# Shaping a nanobody around an arginine on ribonucleotide reductase

An arginine stands on a helix of our target, a bacterial ribonucleoside-diphosphate reductase. Its long stem offers a surface to lean against, while its positively charged tip can form hydrogen bonds and salt bridges. The binder facing it is a 118-residue nanobody.

Target sequence: MHAIIYTKPNCPKCRLTDARLSMPHTTRLATDDDYTRFRAKGYQSMPVVQVYRGGTVVDEWSDLQVDSINRWNHA

Starting nanobody: QVQLVQSGGGLVQAGGSLRLSCAASVRLSDIEFMGWYRQAPGKQRELVADIMSDGVTAYADSGKGRFTISRDNAKNTVYLQMNRLKPEDTAVYYCHARLLYNSDIHAWGQGTQVTVSS

Folding the sequences together gives this model.
């Protein structure tokens, strides 16, 4: 499993999420298409995190979510 | 390397308060993130609260509204104020620091026992 952390410029919450998430992950600067997709899901704050098992998203969240970080650090 | 020295734990009755301290051997301006994890018996260590060099804070839901993380740059110290303590807060609390951006240097404090009796 691995996670993708979608970021924006000047995003302290993105940097903290990146630093504290210990599961395998990468970061990506969100594109305009990414923002459109995330707004359609009702996400209004960065970062947006998607956790993949293979090609399937098995968890996701937006904003800084310490409990989500803890859940996947324990996995 | 960076040394983190913890203090301020102990035994307290439910509903009480404690303030944990974590003093760093370097200036806080050289630390990117600093905060607390905790580990209860038989459980994995979990993040409790973090503070960034720019003042952004984050809390686990278990402590949100009861715990406040803060810092005193003059003393190179980060504090965790824990109010309305519950028996479920009983754990060893560890402070952790990551040095500035582009550094792999991490430090852990020695651990401080917090015991909340009912």
């Amino acid at each position: 499993m691995h996670a993708i952390i979608y970021t924006k410029p000047n995003c302290p919450k993105c940097r903290l999420t990146d630093a504290r998430l210990s599961m395998p992950h990468t970061t990506r600067l969100a594109t305009d298409d990414d923002y459109t997709r995330f707004r359609a899901k009702g996400y209004q704050s960065m970062p947006v995190v998607q956790v993949y098992r293979g090609g399937t998203v098995v968890d996701e969240w937006s904003d800084l979510q310490v409990d989500s970080i803890n859940r996947w650090n324990h996995a | 390397q960076v040394q983190l020295v913890q203090s301020g734990g102990g035994l307290v009755q439910a509903g009480g308060s404690l303030r944990l301290s974590c003093a760093a051997s370097v200036r806080l301006s050289d630390i990117e993130f600093m905060g607390w994890y905790r580990q209860a018996p038989g459980k994995q260590r979990e993040l409790v609260a973090d503070i960034m060099s720019d003042g952004v804070t984050a809390y686990a839901d278990s402590g949100k509204g009861r715990f406040t993380i803060s810092r005193d740059n003059a003393k190179n110290t980060v504090y965790l104020q824990m109010n309305r303590l519950k028996p479920e807060d009983t754990a060893v609390y560890y402070c952790h620091a990551r040095l500035l951006y582009n550094s792999d240097i991490h430090a852990w404090g020695q651990g401080t026992q917090v015991t909340v009796s009912s």

Every structure and outcome here comes from computer prediction, with nothing measured at the bench. Residues are numbered sequentially along each chain, not by an antibody scheme.

That arginine is the target's Arg20. The site also takes in Pro12, Lys13, Arg15, Leu16 and Ala19 nearby, plus a second stretch from Leu64 to His74. At the outset, the binder surrounds Arg20 with Phe33, Tyr37, Leu47, Asp50 and His96, while its framework meets the target's Asp67, Asn70 and His74.

All substitutions are in the binder. Each mutant is built on and compared with the current lead, the best design so far, beginning with the starting nanobody.

## 1. Met52→Tyr/His96→Tyr

Met52→Tyr/His96→Tyr probably binds far more loosely than the current lead. Met52, in CDR2, lies against the target's Pro12 and Leu16, and His96, in CDR3, hydrogen-bonds to Arg20. The mutant cannot be placed reliably on the target. Crowding by either tyrosine is plausible, but there are no new contacts to check.

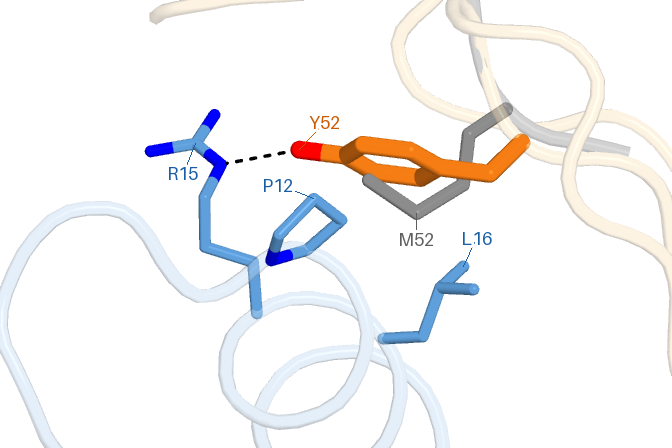
Met52→Tyr near Pro12, Arg15 and Leu16, with the old side chain gray, the new one orange and target residues blue. Only one of the repeated predictions is pictured each time, with dashes for its possible hydrogen bonds; the text counts only contacts that most of the models share.

## 2. Ala58→Val/Tyr59→Pro

The Ala58→Val/Tyr59→Pro variant is predicted to lose much of its affinity. In the lead, these CDR2 residues rest on the target's Leu64 and graze Val66, respectively. No convincing complex emerges for the mutant. Valine may be too bulky, or proline may distort the strand.

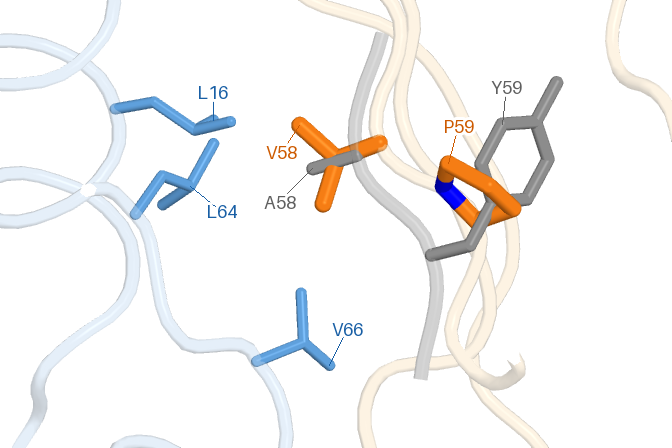
Ala58→Val/Tyr59→Pro beside the target's Leu16, Leu64 and Val66.

## 3. Asp54→Asn/Tyr59→Leu

Bearing Asp54→Asn/Tyr59→Leu, the binder is expected to hold the target about as strongly as before. Position 54, in CDR2, still only skims the target's Pro12, and position 59 still grazes Val66. Neither the charge nor the ring seems essential at these edges.

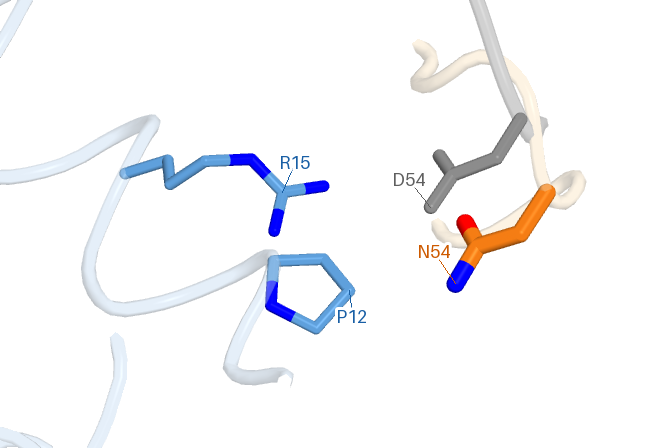
Asp54→Asn near the target's Pro12 and Arg15.

## 4. Val56→Phe/Tyr59→Lys

According to the prediction, Val56→Phe/Tyr59→Lys binds much like the current lead. Val56, in CDR2, hardly reaches the target's Pro12, whereas phenylalanine spreads over Pro12, Lys13, Leu16 and Leu64. Lys59 keeps the faint touch on Val66. The added contact brings no net gain, so the lead stays.

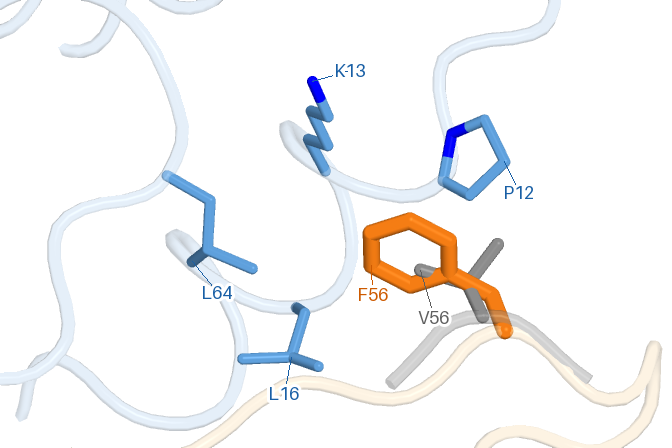
Val56→Phe among the target's Pro12, Lys13, Leu16 and Leu64.

## 5. Asp54→Leu/Tyr59→Lys

Asp54→Leu/Tyr59→Lys is probably a looser binder than the lead. Leu54 drifts off the target's Pro12, and Lys59 brushes Leu64 instead of Val66. The binder's Ala60 and Ser62 pick up Leu64 and Val66, but Asp50 leaves Leu16, Ala58 leaves Leu64, and Asp61 loses its backbone hydrogen bond to Asp67. Since the previous mutant tolerates Lys59, leucine is the likelier cause.

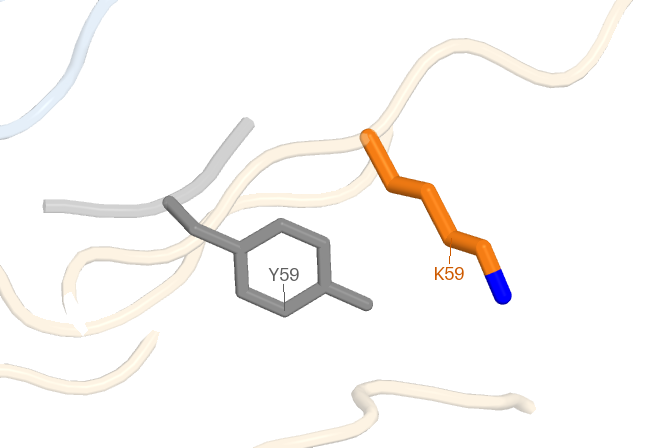
Tyr59→Lys, with the old binder laid onto the new pose and no target residue close enough to draw.

## 6. Glu32→Asp

The Glu32→Asp variant gains predicted affinity and becomes the current lead. Both acids form a salt bridge from CDR1 to the target's Arg15, so that contact alone does not explain the gain. Aspartate is one carbon shorter and may hold the charge in place with less flexibility to give up.

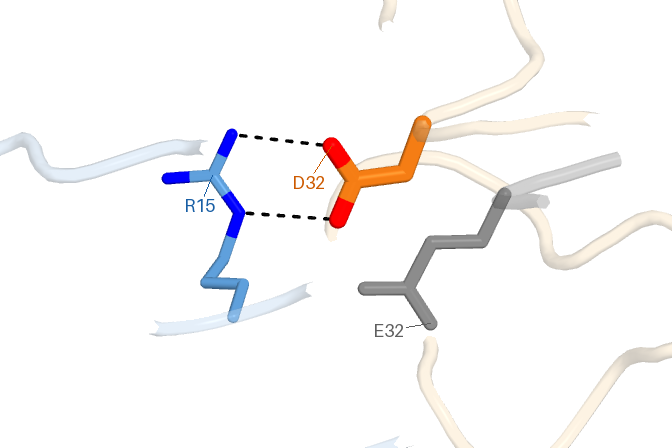
Glu32→Asp facing the target's Arg15.

## 7. Asp32→Glu/Asp54→Leu

With Asp32→Glu/Asp54→Leu, modelled binding weakens. Glu32 keeps the salt bridge and lies along the target's Arg15, while Leu54 again loses touch with Pro12. Undoing the previous substitution could account for the drop by itself, so leucine's share is uncertain.

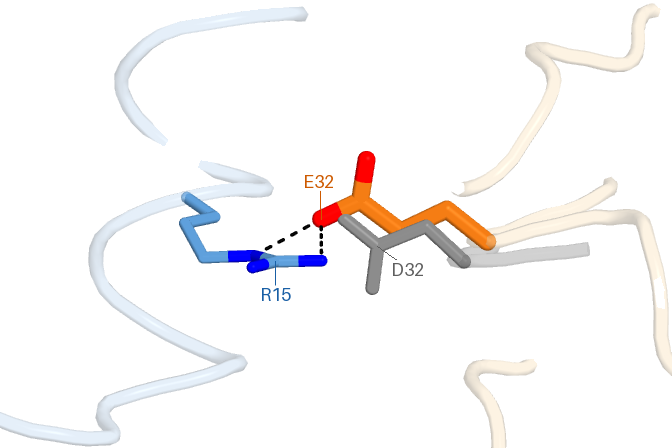
Asp32→Glu next to the target's Arg15.

## 8. Asp32→Glu/Tyr101→Arg

The prediction has Asp32→Glu/Tyr101→Arg binding worse than the current lead. This time glutamate fails to hold the target's Arg15, and position 101, in CDR3, makes no lasting contact as either residue. The binder's Tyr37 also comes off Arg20, and Met52 off Lys13. The result again fits a preference for the shorter acid.

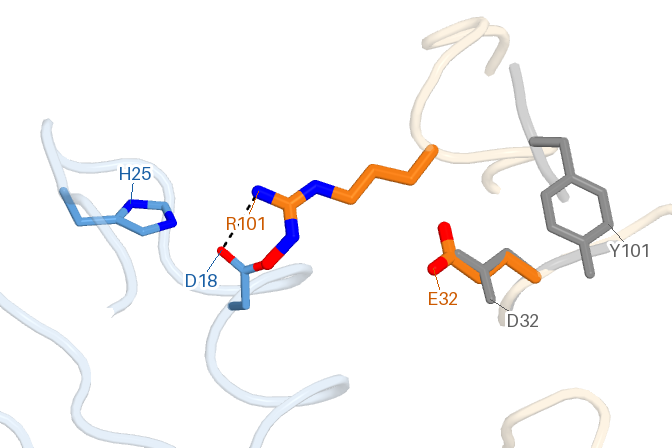
Asp32→Glu/Tyr101→Arg with the target's Asp18 and His25, the old binder laid onto the new pose.

## 9. Asp32→Gln/Asp54→Trp

Asp32→Gln/Asp54→Trp probably binds far more loosely. Neutral glutamine gives up the salt bridge to the target's Arg15, while tryptophan settles onto Pro12. The binder's Phe33 trades Arg20 for Arg15, and Arg98 gains a hydrogen bond to the Ala19 backbone, but Tyr37 leaves Arg20 and Met52 leaves Lys13. Lost charge and added bulk may both contribute to this shift.

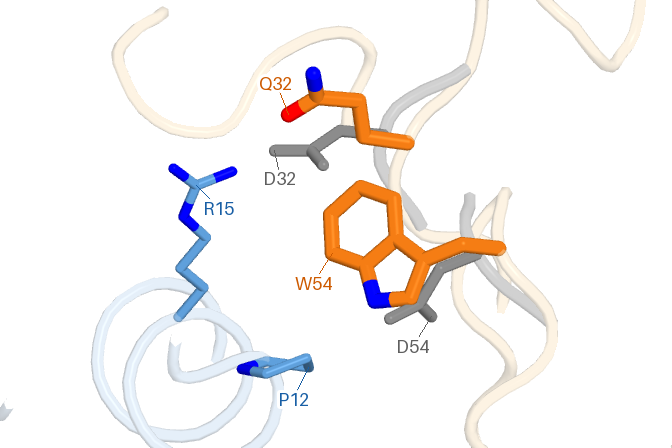
Asp54→Trp/Asp32→Gln near the target's Pro12 and Arg15, the old binder laid onto the new pose.

## 10. Phe33→Tyr/Asp50→Asn

The Phe33→Tyr/Asp50→Asn variant suffers a large predicted loss of affinity. In the lead, Phe33 of CDR1 covers the target's Leu16, Ala19 and Arg20, while Asp50 of CDR2 touches Leu16 and forms a salt bridge with Arg20. The mutant has no dependable pose. A hydroxyl may fit poorly in that patch, and asparagine removes the charge without adding surface.

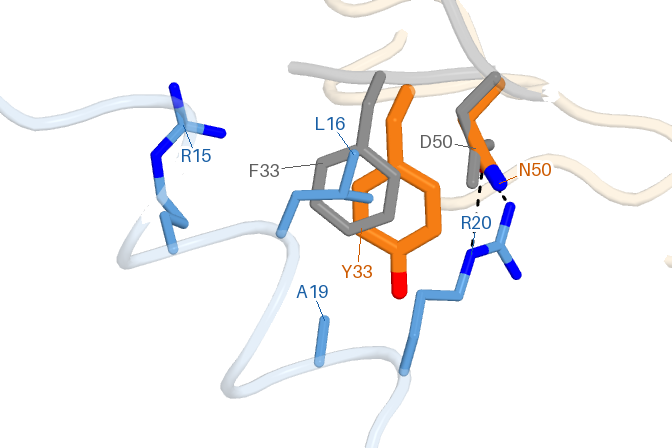
Phe33→Tyr/Asp50→Asn against the target's Arg15, Leu16, Ala19 and Arg20.

## 11. Met52→Thr/Tyr59→Phe

Carrying Met52→Thr/Tyr59→Phe, the binder is predicted to bind more strongly, and it takes over as the current lead. Met52 had reached the target's Pro12, Lys13, Leu16 and Leu64. Threonine keeps only Pro12, while the binder's Val56 now meets Lys13. Phe59 grazes Val66 as tyrosine did. A compact residue at 52 may let CDR2 settle better, though neither substitution is tested alone.

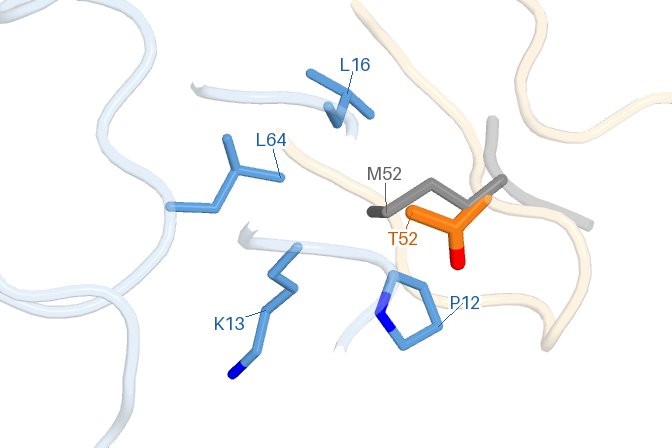
Met52→Thr near the target's Pro12, Lys13, Leu16 and Leu64.

## 12. Arg98→Lys/Leu100→Thr

By prediction, Arg98→Lys/Leu100→Thr binds about as well as the lead, which stays in place. Lysine preserves the positive charge and a light touch on the target's Ala19, and threonine drops a marginal contact with Arg15. Little seems to rest on these differences in CDR3.

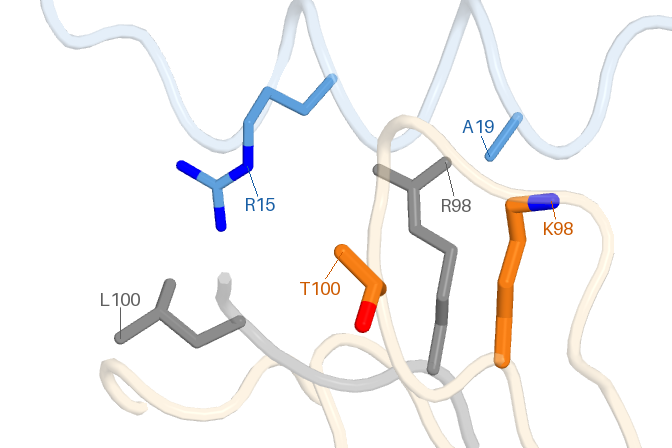
Arg98→Lys/Leu100→Thr near the target's Arg15 and Ala19.

## 13. Ala58→Met/Phe59→Gln

Ala58→Met/Phe59→Gln is probably far looser than the current lead. Alanine's fit against the target's Leu64 and the slight contact of Phe59 with Val66 give way to a complex too uncertain to interpret. Position 59 has accepted varied side chains, so suspicion falls on enlarging Ala58, as in mutant 2.

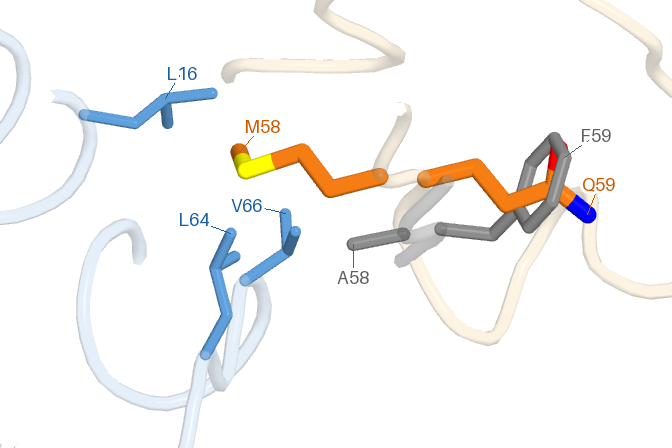
Ala58→Met/Phe59→Gln beside the target's Leu16, Leu64 and Val66.

## 14. His96→Gln/His106→Asp

The His96→Gln/His106→Asp variant gains computed affinity and is carried forward. Glutamine retains the hydrogen bond to the target's Arg20, and position 106, in CDR3, has no stable contact before or after. The contacts leave the gain unexplained, although a new negative charge could suit the nearby arginine.

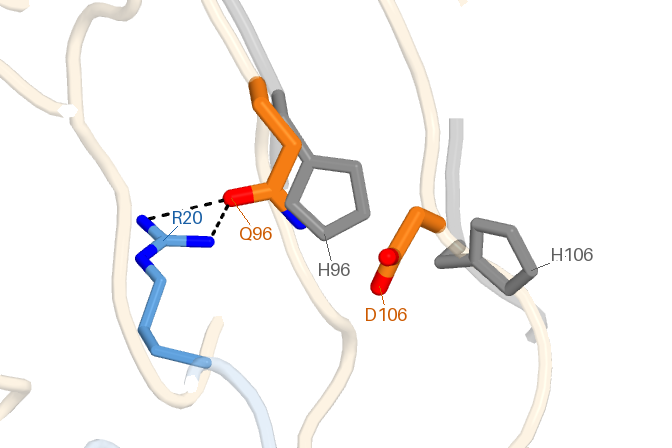
His96→Gln/His106→Asp around the target's Arg20.

## 15. Asp50→Tyr/Phe59→Tyr

Bearing Asp50→Tyr/Phe59→Tyr, the binder is expected to bind more strongly and becomes the current lead. Position 50 gives up its salt bridge and instead lays a ring against the target's Leu16 and Arg20. The binder's Leu47 gains packing with Ile69 and Asn70, and Arg98 with Ala19. Restored Tyr59 still just brushes Val66, which suggests that the ring at 50 matters more.

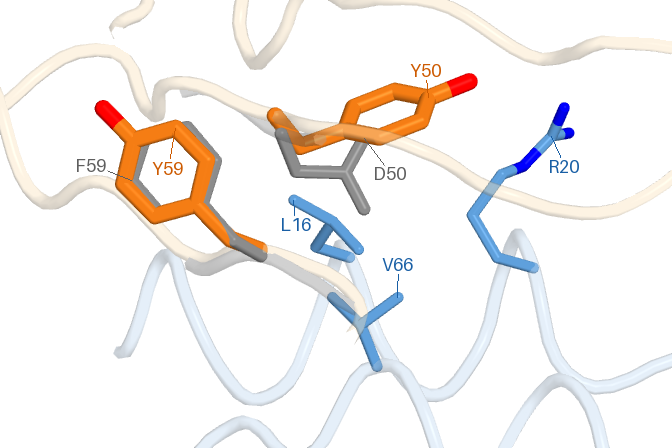
Asp50→Tyr/Phe59→Tyr with the target's Leu16, Arg20 and Val66.

## 16. Tyr50→Thr/Arg98→Ile

According to the prediction, Tyr50→Thr/Arg98→Ile binds far worse than the current lead. Threonine touches the target's Leu16 and hydrogen-bonds to Arg20. Isoleucine moves from Ala19 to Arg20, removing a close approach of like charges. However, the binder's Phe33 and Tyr37 both come off Arg20, and Asp32 stops lying against Arg15. New contacts from Phe33 to Arg15 and Thr52 to Leu16 apparently cannot compensate, and either substitution could be responsible.

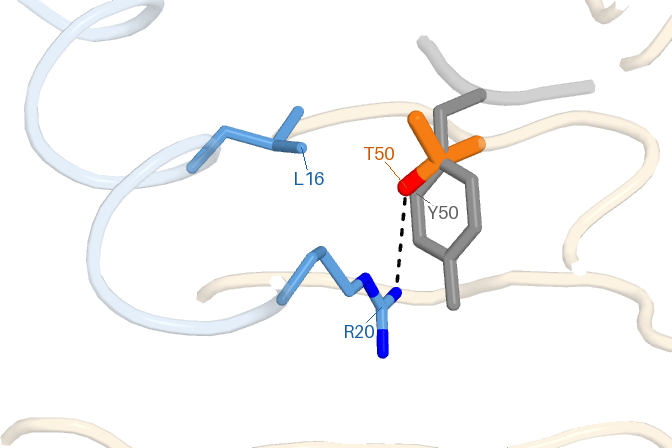
Tyr50→Thr facing the target's Leu16 and Arg20.

## The final design

Mutant 15 is the best overall, with far stronger predicted binding than the starting nanobody and a confidently modelled interface. It carries Glu32→Asp/Asp50→Tyr/Met52→Thr/His96→Gln/His106→Asp. In its final model, Asp106 forms a salt bridge with the target's Arg20, a contact not seen when it was introduced.

Final sequence: QVQLVQSGGGLVQAGGSLRLSCAASVRLSDIDFMGWYRQAPGKQRELVAYITSDGVTAYADSGKGRFTISRDNAKNTVYLQMNRLKPEDTAVYYCQARLLYNSDIDAWGQGTQVTVSS

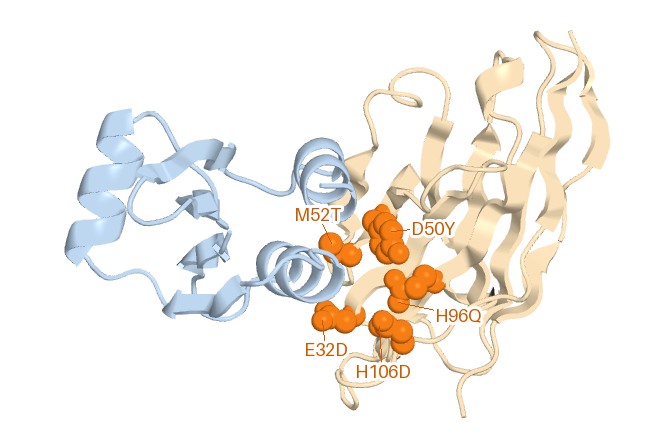
The final complex, with the target pale blue, the binder pale orange and side chains that differ from the start as orange spheres.

## What this target wants

The predictions favor enclosing the target's Arg20 with both rings and polar partners. The binder's Phe33, Tyr37, Leu47 and Tyr50 lie against it, Tyr37 and Gln96 supply hydrogen bonds, and Asp106 supplies the opposite charge. Phe33 and Tyr50 also cover Leu16. For the target's Arg15, the favored partner is a short acid at position 32, the only preference established by a lone substitution.

Small side chains appear to suit binder position 52, against Pro12, and position 58, against Leu64. The framework's Gln44, Arg45, Leu47 and Asp61 hold the stretch from Asp67 to His74, although they were never varied. Position 59 is comparatively forgiving.

The models argue against neutralizing position 32, enlarging 58, placing leucine or tryptophan at 54, proline at 59 or tyrosine at 33, 52 or 96, and shrinking Tyr50, with the caveat that each was tried alongside another substitution. Above all, they disfavor changes that pull the binder's rings away from Arg20, even when new contacts appear elsewhere.